# Designing a minibinder for an MmcQ-like protein

A tyrosine sits between a proline and two glycines in a loop of our target, an MmcQ-like protein from Bacteroidota. Helices 2 and 3 of a 94-residue minibinder meet around its ring.

Target sequence: MHIEQLRTLCLALPGTSEGIKYGDQLCFMVMGKVFCSSNVKNLDKANFKVDDEIFEELCEREGIVPAPYGGAKFKWVQVTHFDGLSDAEWQHFIQQAYQLVKAKLPKKVQASLEG

Starting binder sequence: GLIRKIIRVLIRLIRQIRNARSVREAKDSTEEAVAEILMHIVDYFEREAREAGASEEEMEELFDVLEEIYFWAFNIGQRLMDAAERYVRARLGQ

Predicted structure:
């Protein structure tokens, strides 16, 4: 896994876009809401939102930590190098992050993403 | 209160940067300070909203706003780390 494959995974999902936000964060968004990000100065790392129930267990793995600046409060993790997850795990967690953020959108907007 | 907590963190950070023995040490201290300040802000708003009787829905909306503020910490943190690096490099002759 590397940044271009991550980009492909993120942008394959309905209603997604990418952009540079917050100064230097490469952000992948669903309807403008970030579900995954990296840093343009260090594209070997990625951050994404995870389910509350798996956050603590996931952060116990080598190479996975709470996202910096207190991301634990918002259940964001940082994978500190791309081989910290398998390709199948990347696909799973990106899909999960997308669904978690999509679920917070207005229901009418959510429906537009299904079809 | 909240402002006093923020000032205390900033004063400590200034002292840490002045006494840092390496750029890495100064950057680590800066990252920790930004995280601490952000958590004070988040804790303050969460507590005040709950004491004001905010509903679960209102708390969710508040956390969405706080999460957006959290994303800006990457920008603020990087700017402060760059400033700390410039200061320490000048002091150490690097």
């Amino acid at each position: 896994m590397h940044i271009e494959q991550l980009r492909t995974l993120c942008l394959a999902l309905p209603g997604t876009s990418e952009g540079i936000k917050y100064g230097d964060q490469l952000c992948f968004m669903v309807m403008g809401k970030v579900f995954c990000s990296s840093n343009v100065k260090n594209l070997d790392k990625a951050n994404f939102k995870v389910d509350d129930e798996i956050f603590e267990e996931l952060c116990e793995r080598e190479g996975i930590v709470p996202a910096p600046y207190g991301g634990a409060k918002f259940k964001w993790v940082q994978v500190t190098h791309f081989d910290g997850l398998s390709d199948a795990e990347w696909q799973h967690f990106i899909q999960q992050a997308y669904q978690l953020v999509k679920a917070k959108l207005p229901k009418k907007v959510q429906a537009s993403l299904e079809g | 209160g909240l402002i006093r907590k923020i000032i205390r963190v900033l004063i400590r950070l200034i002292r840490q940067i002045r006494n840092a023995r390496s750029v890495r040490e100064a950057k680590d201290s800066t990252e920790e300070a930004v995280a601490e300040i952000l958590m004070h802000i988040v804790d303050y708003f969460e507590r005040e909203a709950r004491e004001a009787g905010a509903s679960e829905e209102e708390m969710e909306e508040l956390f969405d706003v706080l999460e957006e503020i959290y994303f800006w910490a990457f920008n603020i943190g990087q700017r402060l780390m760059d400033a700390a690096e410039r200061y320490v490099r000048a002091r150490l002759g690097q």

That tyrosine is target Y69. Each candidate makes one mutation in the current lead, meaning the best design so far. All structures, and all verdicts of stronger, weaker or unchanged binding, are computed rather than measured.

## E67A

Binder E67, on helix 3, forms a salt bridge with target K49, hydrogen-bonds to target W76 and rests against target F74. Is E67A a help, a hindrance or neither for binding?

A large hindrance, by prediction. Alanine keeps only the contact with target F74, which suggests that the lost polar interactions matter. The starting design remains the current lead.

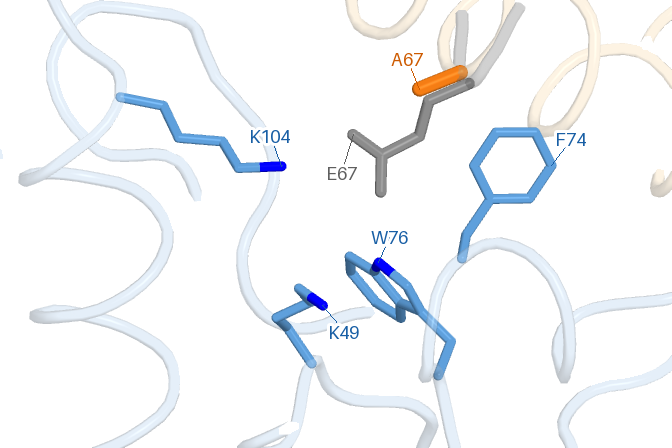
E67A with the old side chain in gray, the new one in orange, and target K49, F74, W76 and K104 in blue. The close-ups each come from a single predicted structure, whose polar contacts are dashed; the text counts only contacts that most of the models share.

## F71Y

Binder F71, on helix 3, nestles against target Y22, V34 and W76. Would you call F71Y a gain or a loss for binding?

A predicted loss, so phenylalanine stays. Tyrosine keeps the same neighbors, although binder E68 stops resting against target Y22. The added hydroxyl may be awkward to accommodate in this largely nonpolar patch.

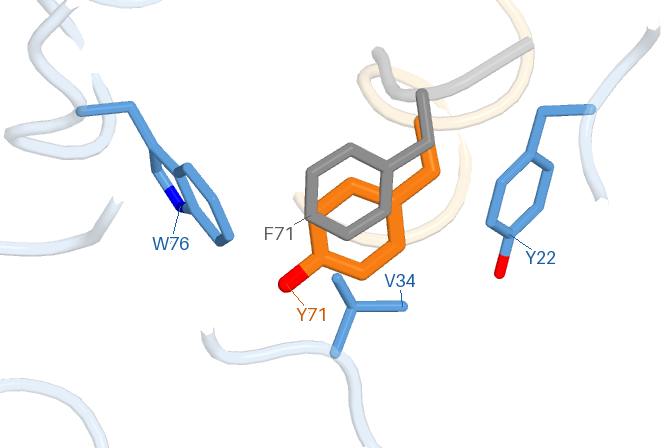
F71Y beside target Y22, V34 and W76.

## E67D

Aspartate shortens binder E67, which reaches target K49, F74 and W76, while preserving its charge. Does the E67D variant hold the target more tightly?

Seemingly not; its modelled grip loosens greatly, and glutamate stays. Aspartate only grazes target F74 and loses both polar interactions, while the salt bridge from binder D64 to target K104 also disappears. Charge is apparently of little use here without reach.

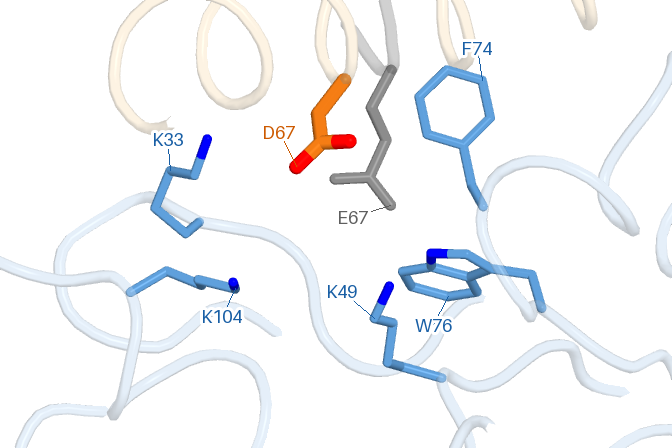
E67D with target K33, K49, F74, W76 and K104.

## E67W

Tryptophan puts a bulky ring system where binder E67 meets target K49, F74 and W76. True or false: the E67W variant and the current lead bind about equally?

False; the variant is predicted to bind worse and is set aside. Tryptophan lies against target K33, V34, F74 and W76 without glutamate's salt bridge or hydrogen bond. That packing may partly compensate, since the setback is smaller than with alanine or aspartate.

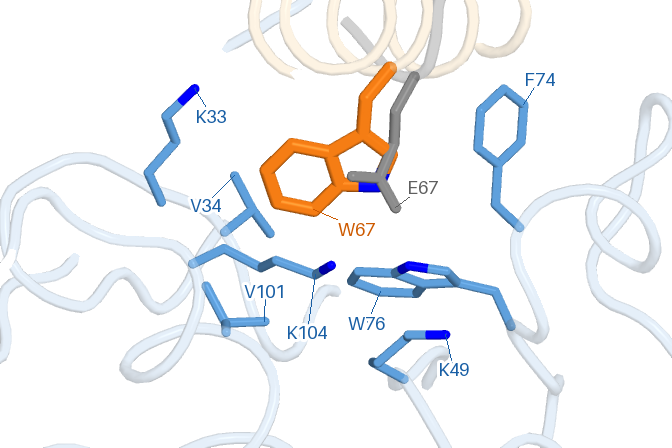
E67W among target residues including K33, V34, K49, F74 and W76.

## A35S

Binder A35, on helix 2, touches target Y69. Does A35S leave the target more firmly bound than the current lead does?

No, about as firmly in the prediction, so alanine remains. Serine keeps the contact and adds a hydrogen bond to the backbone of target Y69, which perhaps only repays the cost of taking its hydroxyl out of water.

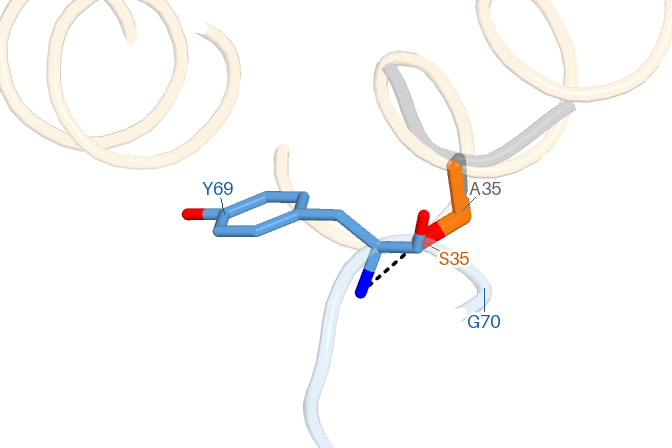
A35S next to target Y69 and G70.

## Y70I

Binder Y70, on helix 3, hydrogen-bonds to the backbone of target P68 and fits against target Y69, G71 and F74. For binding, is Y70I an improvement or a regression?

A computed regression, and it is dropped. Isoleucine touches target Y69, G70 and F74 but cannot make the hydrogen bond. This loop probably suits a long, flat side chain with a polar tip.

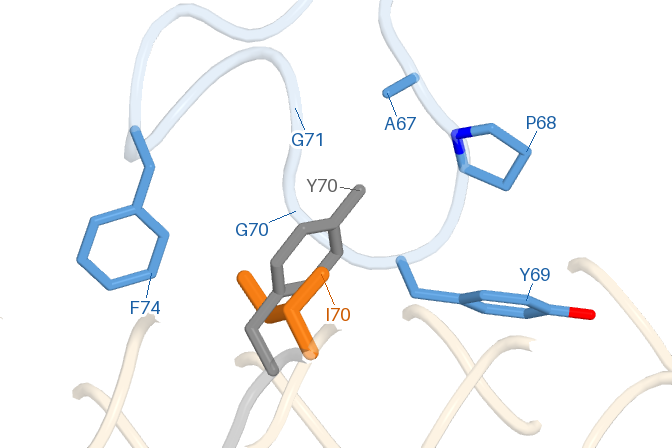
Y70I with target A67, P68, Y69, G70, G71 and F74.

## E46T

Binder E46, on helix 2, forms a salt bridge with target K73. What is your verdict on E46T: help, hindrance or neither?

A predicted help, and E46T joins the current lead. Threonine has no lasting contact with the target, but binder L38 now meets target G70, and binder N75 hydrogen-bonds to target D24. The helices may settle more favorably, though the local contacts do not explain the gain.

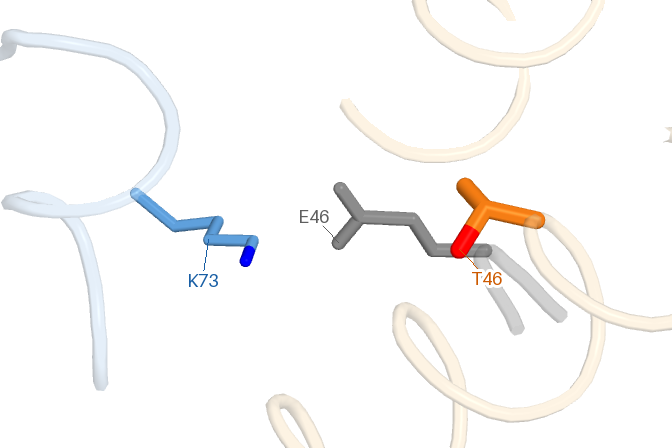
E46T shown with target K73.

## Y70N

In the current lead, binder Y70 bonds to the backbone of target P68 and touches target Y69, G70, G71 and F74. In your view, is Y70N a gain or a loss?

A loss, as modelled, so tyrosine stays. Asparagine bonds to the backbone of target G70 and still touches target G70 and F74, but gives up the other contacts. A substitute hydrogen bond seems insufficient without the ring.

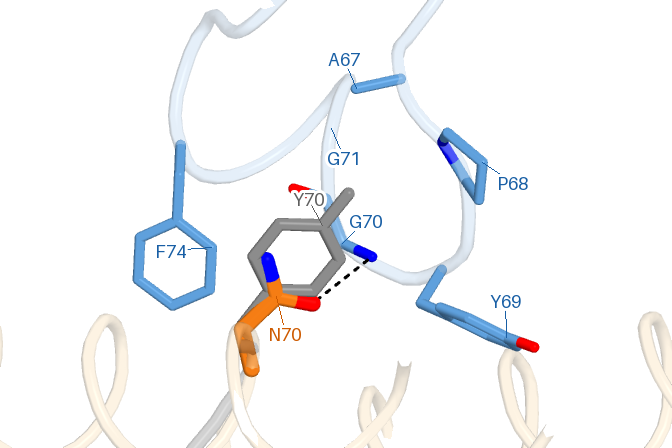
Y70N beside the target loop from A67 to G71 and target F74.

## Y70Q

Glutamine offers a longer amide in place of binder Y70, which spans target P68 through G71 and target F74. Does the Y70Q variant hold on more tightly?

Seemingly not; its computed grip is far looser, and it is discarded. Glutamine contacts only target F74, and binder N75 loses its bond to the backbone of target Y22. All three replacements suggest that tyrosine's combination of ring and hydroxyl is hard to imitate.

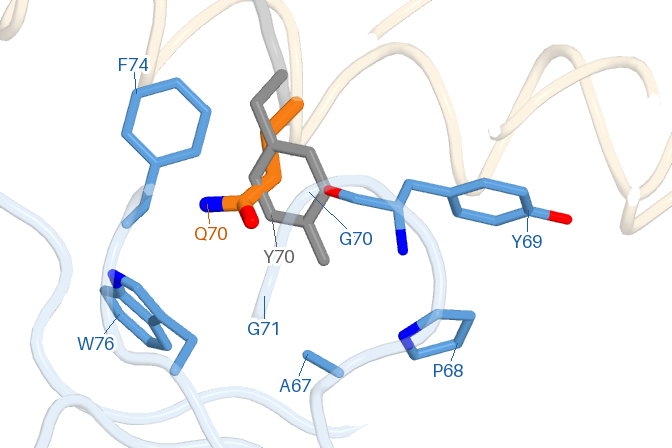
Y70Q with target A67 through G71, F74 and W76.

## M81Q

Binder M81, farther along helix 3, leans on target Y69. Suppose the M81Q variant is claimed to bind about as well as the current lead: true or false?

True, according to the prediction, and methionine is retained. Glutamine touches target Y69 and hydrogen-bonds to it, but binder G77 and Q78 lose their bonds to that residue, the latter turning to target Q25 and N39. The exchanges plausibly cancel.

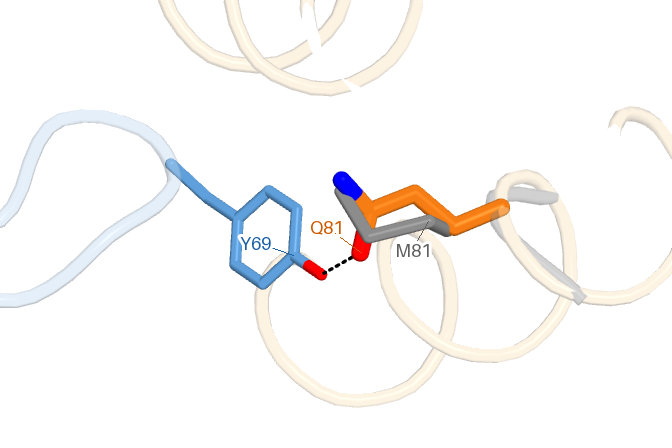
M81Q alongside target Y69.

## F74L

The binder's own F74, on helix 3, presses against target P68 and Y69. Do you expect F74L to leave the target more firmly bound?

No, less firmly in the model, so it is not kept. Leucine touches target Q25, P68 and Y69, but binder Q78 loses its hold on target Y69. An aromatic ring may better support the arrangement around that tyrosine.

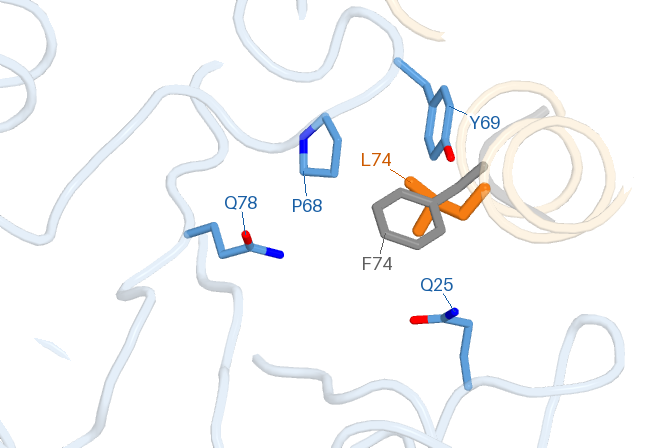
Binder mutation F74L with target Q25, P68, Y69 and Q78.

## E31N

Binder E31, on helix 2, touches target P68 and Y69 and hydrogen-bonds to the latter's backbone. Is E31N an improvement or a regression over the current lead?

A predicted improvement, carried forward with E46T. Asparagine retains the backbone bond and the contact with target P68, while no longer packing against target Y69. No new contact explains the result, though a shorter, neutral group may sit more comfortably beside the loop.

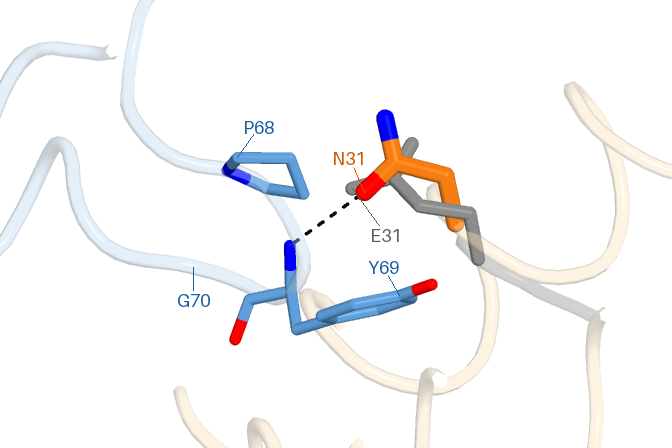
E31N near target P68, Y69 and G70.

## Q78E

Binder Q78, on helix 3, lies against target Y69 and hydrogen-bonds to it. Would you judge Q78E a help, a hindrance or neither?

A help, as computed, and Q78E enters the current lead. Glutamate keeps those interactions, adds a hydrogen bond to target N39 and bonds to target Y69 through its own backbone as well. Nearby, binder N75 now bonds to target Q25 and the backbone of target D24. The carboxylate, a strong acceptor, may help organize this polar network.

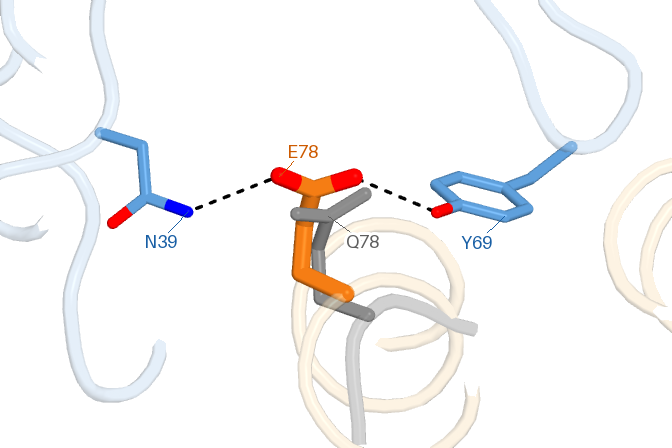
Binder mutation Q78E with target N39 and Y69.

## V42S

Binder V42, on helix 2, now only brushes target K73 and F74. Is V42S a gain or a loss for binding?

Seemingly neither; the prediction is a wash, and valine stays. Serine hydrogen-bonds to target K73, but binder L38 and M39 lose contact with target G70 and K73, respectively. The lost packing may offset the new bond.

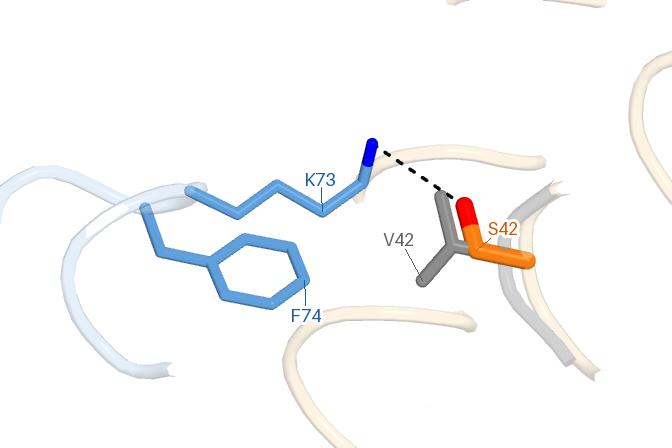
V42S beside target K73 and F74.

## F74Y

Binder F74 now sits among target Q25, N47, P68 and Y69. Does the F74Y variant grip the target more tightly?

Seemingly not; its predicted grip stays similar, and the current lead is unchanged. Tyrosine preserves those contacts and adds hydrogen bonds to target N47 and Q78. Taken with the leucine result, this suggests that the ring matters more than the extra bonds.

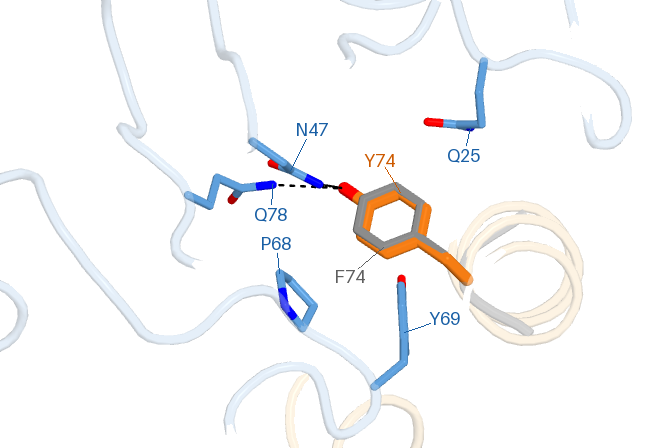
Binder mutation F74Y among target Q25, N47, P68, Y69 and Q78.

## W72A

Binder W72, on helix 3, rests against target Y22. True or false: the W72A variant binds about as well as the current lead?

False; it is expected to bind worse, so tryptophan remains. Alanine scarcely reaches target Y22, and binder N75 loses its bonds to target Q25 and the backbones of target Y22 and D24. The large ring probably steadies this edge of the interface.

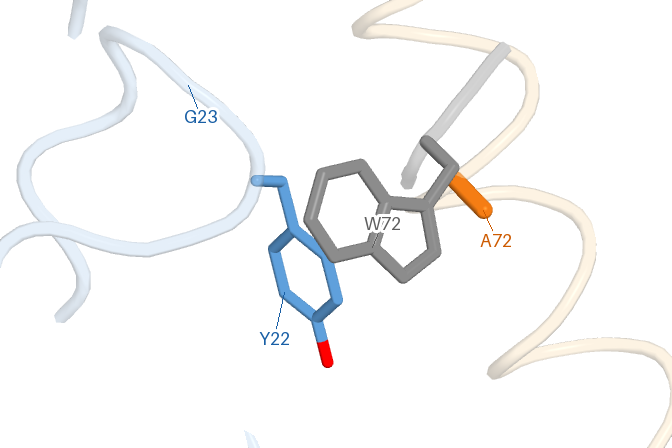
W72A with target Y22 and G23.

## What this target wants from a binder

The best design combines E31N, E46T and Q78E, and is predicted to bind far better than the start.

Final binder sequence: GLIRKIIRVLIRLIRQIRNARSVREAKDSTNEAVAEILMHIVDYFTREAREAGASEEEMEELFDVLEEIYFWAFNIGERLMDAAERYVRARLGQ

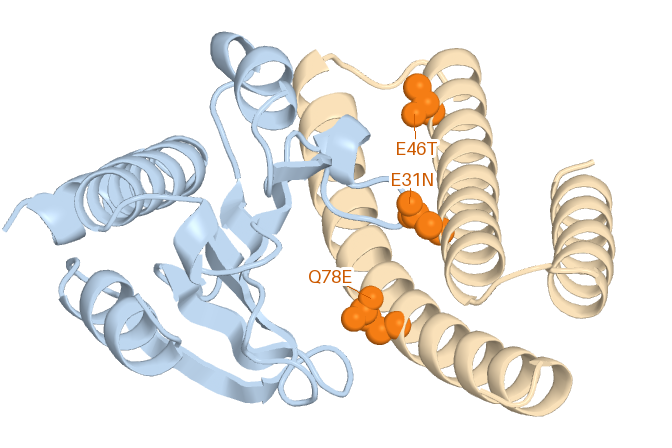
The final complex, with the target in pale blue, the binder in pale orange and the side chains from E31N, E46T and Q78E as orange spheres.

The predictions favor an interface carried mainly by binder helix 3. Position 67 does best with glutamate, long enough to reach target K49 and W76, and position 70 with tyrosine, fitted along the target's Y69 loop. Aromatic side chains are preferred nearby: phenylalanine at 71, tryptophan at 72, and either phenylalanine or tyrosine at 74. Glutamate at 78 links target N39 and Y69. On binder helix 2, they favor neutral asparagine at 31 and threonine at 46 over glutamate.

They argue against shortening or replacing the acid at binder position 67, removing the rings at 70, 72 or 74, and adding a hydroxyl at 71. New hydrogen bonds from binder positions 35, 42, 74 and 81 leave predicted binding about the same, so an added bond should be weighed against the water and contacts it may displace.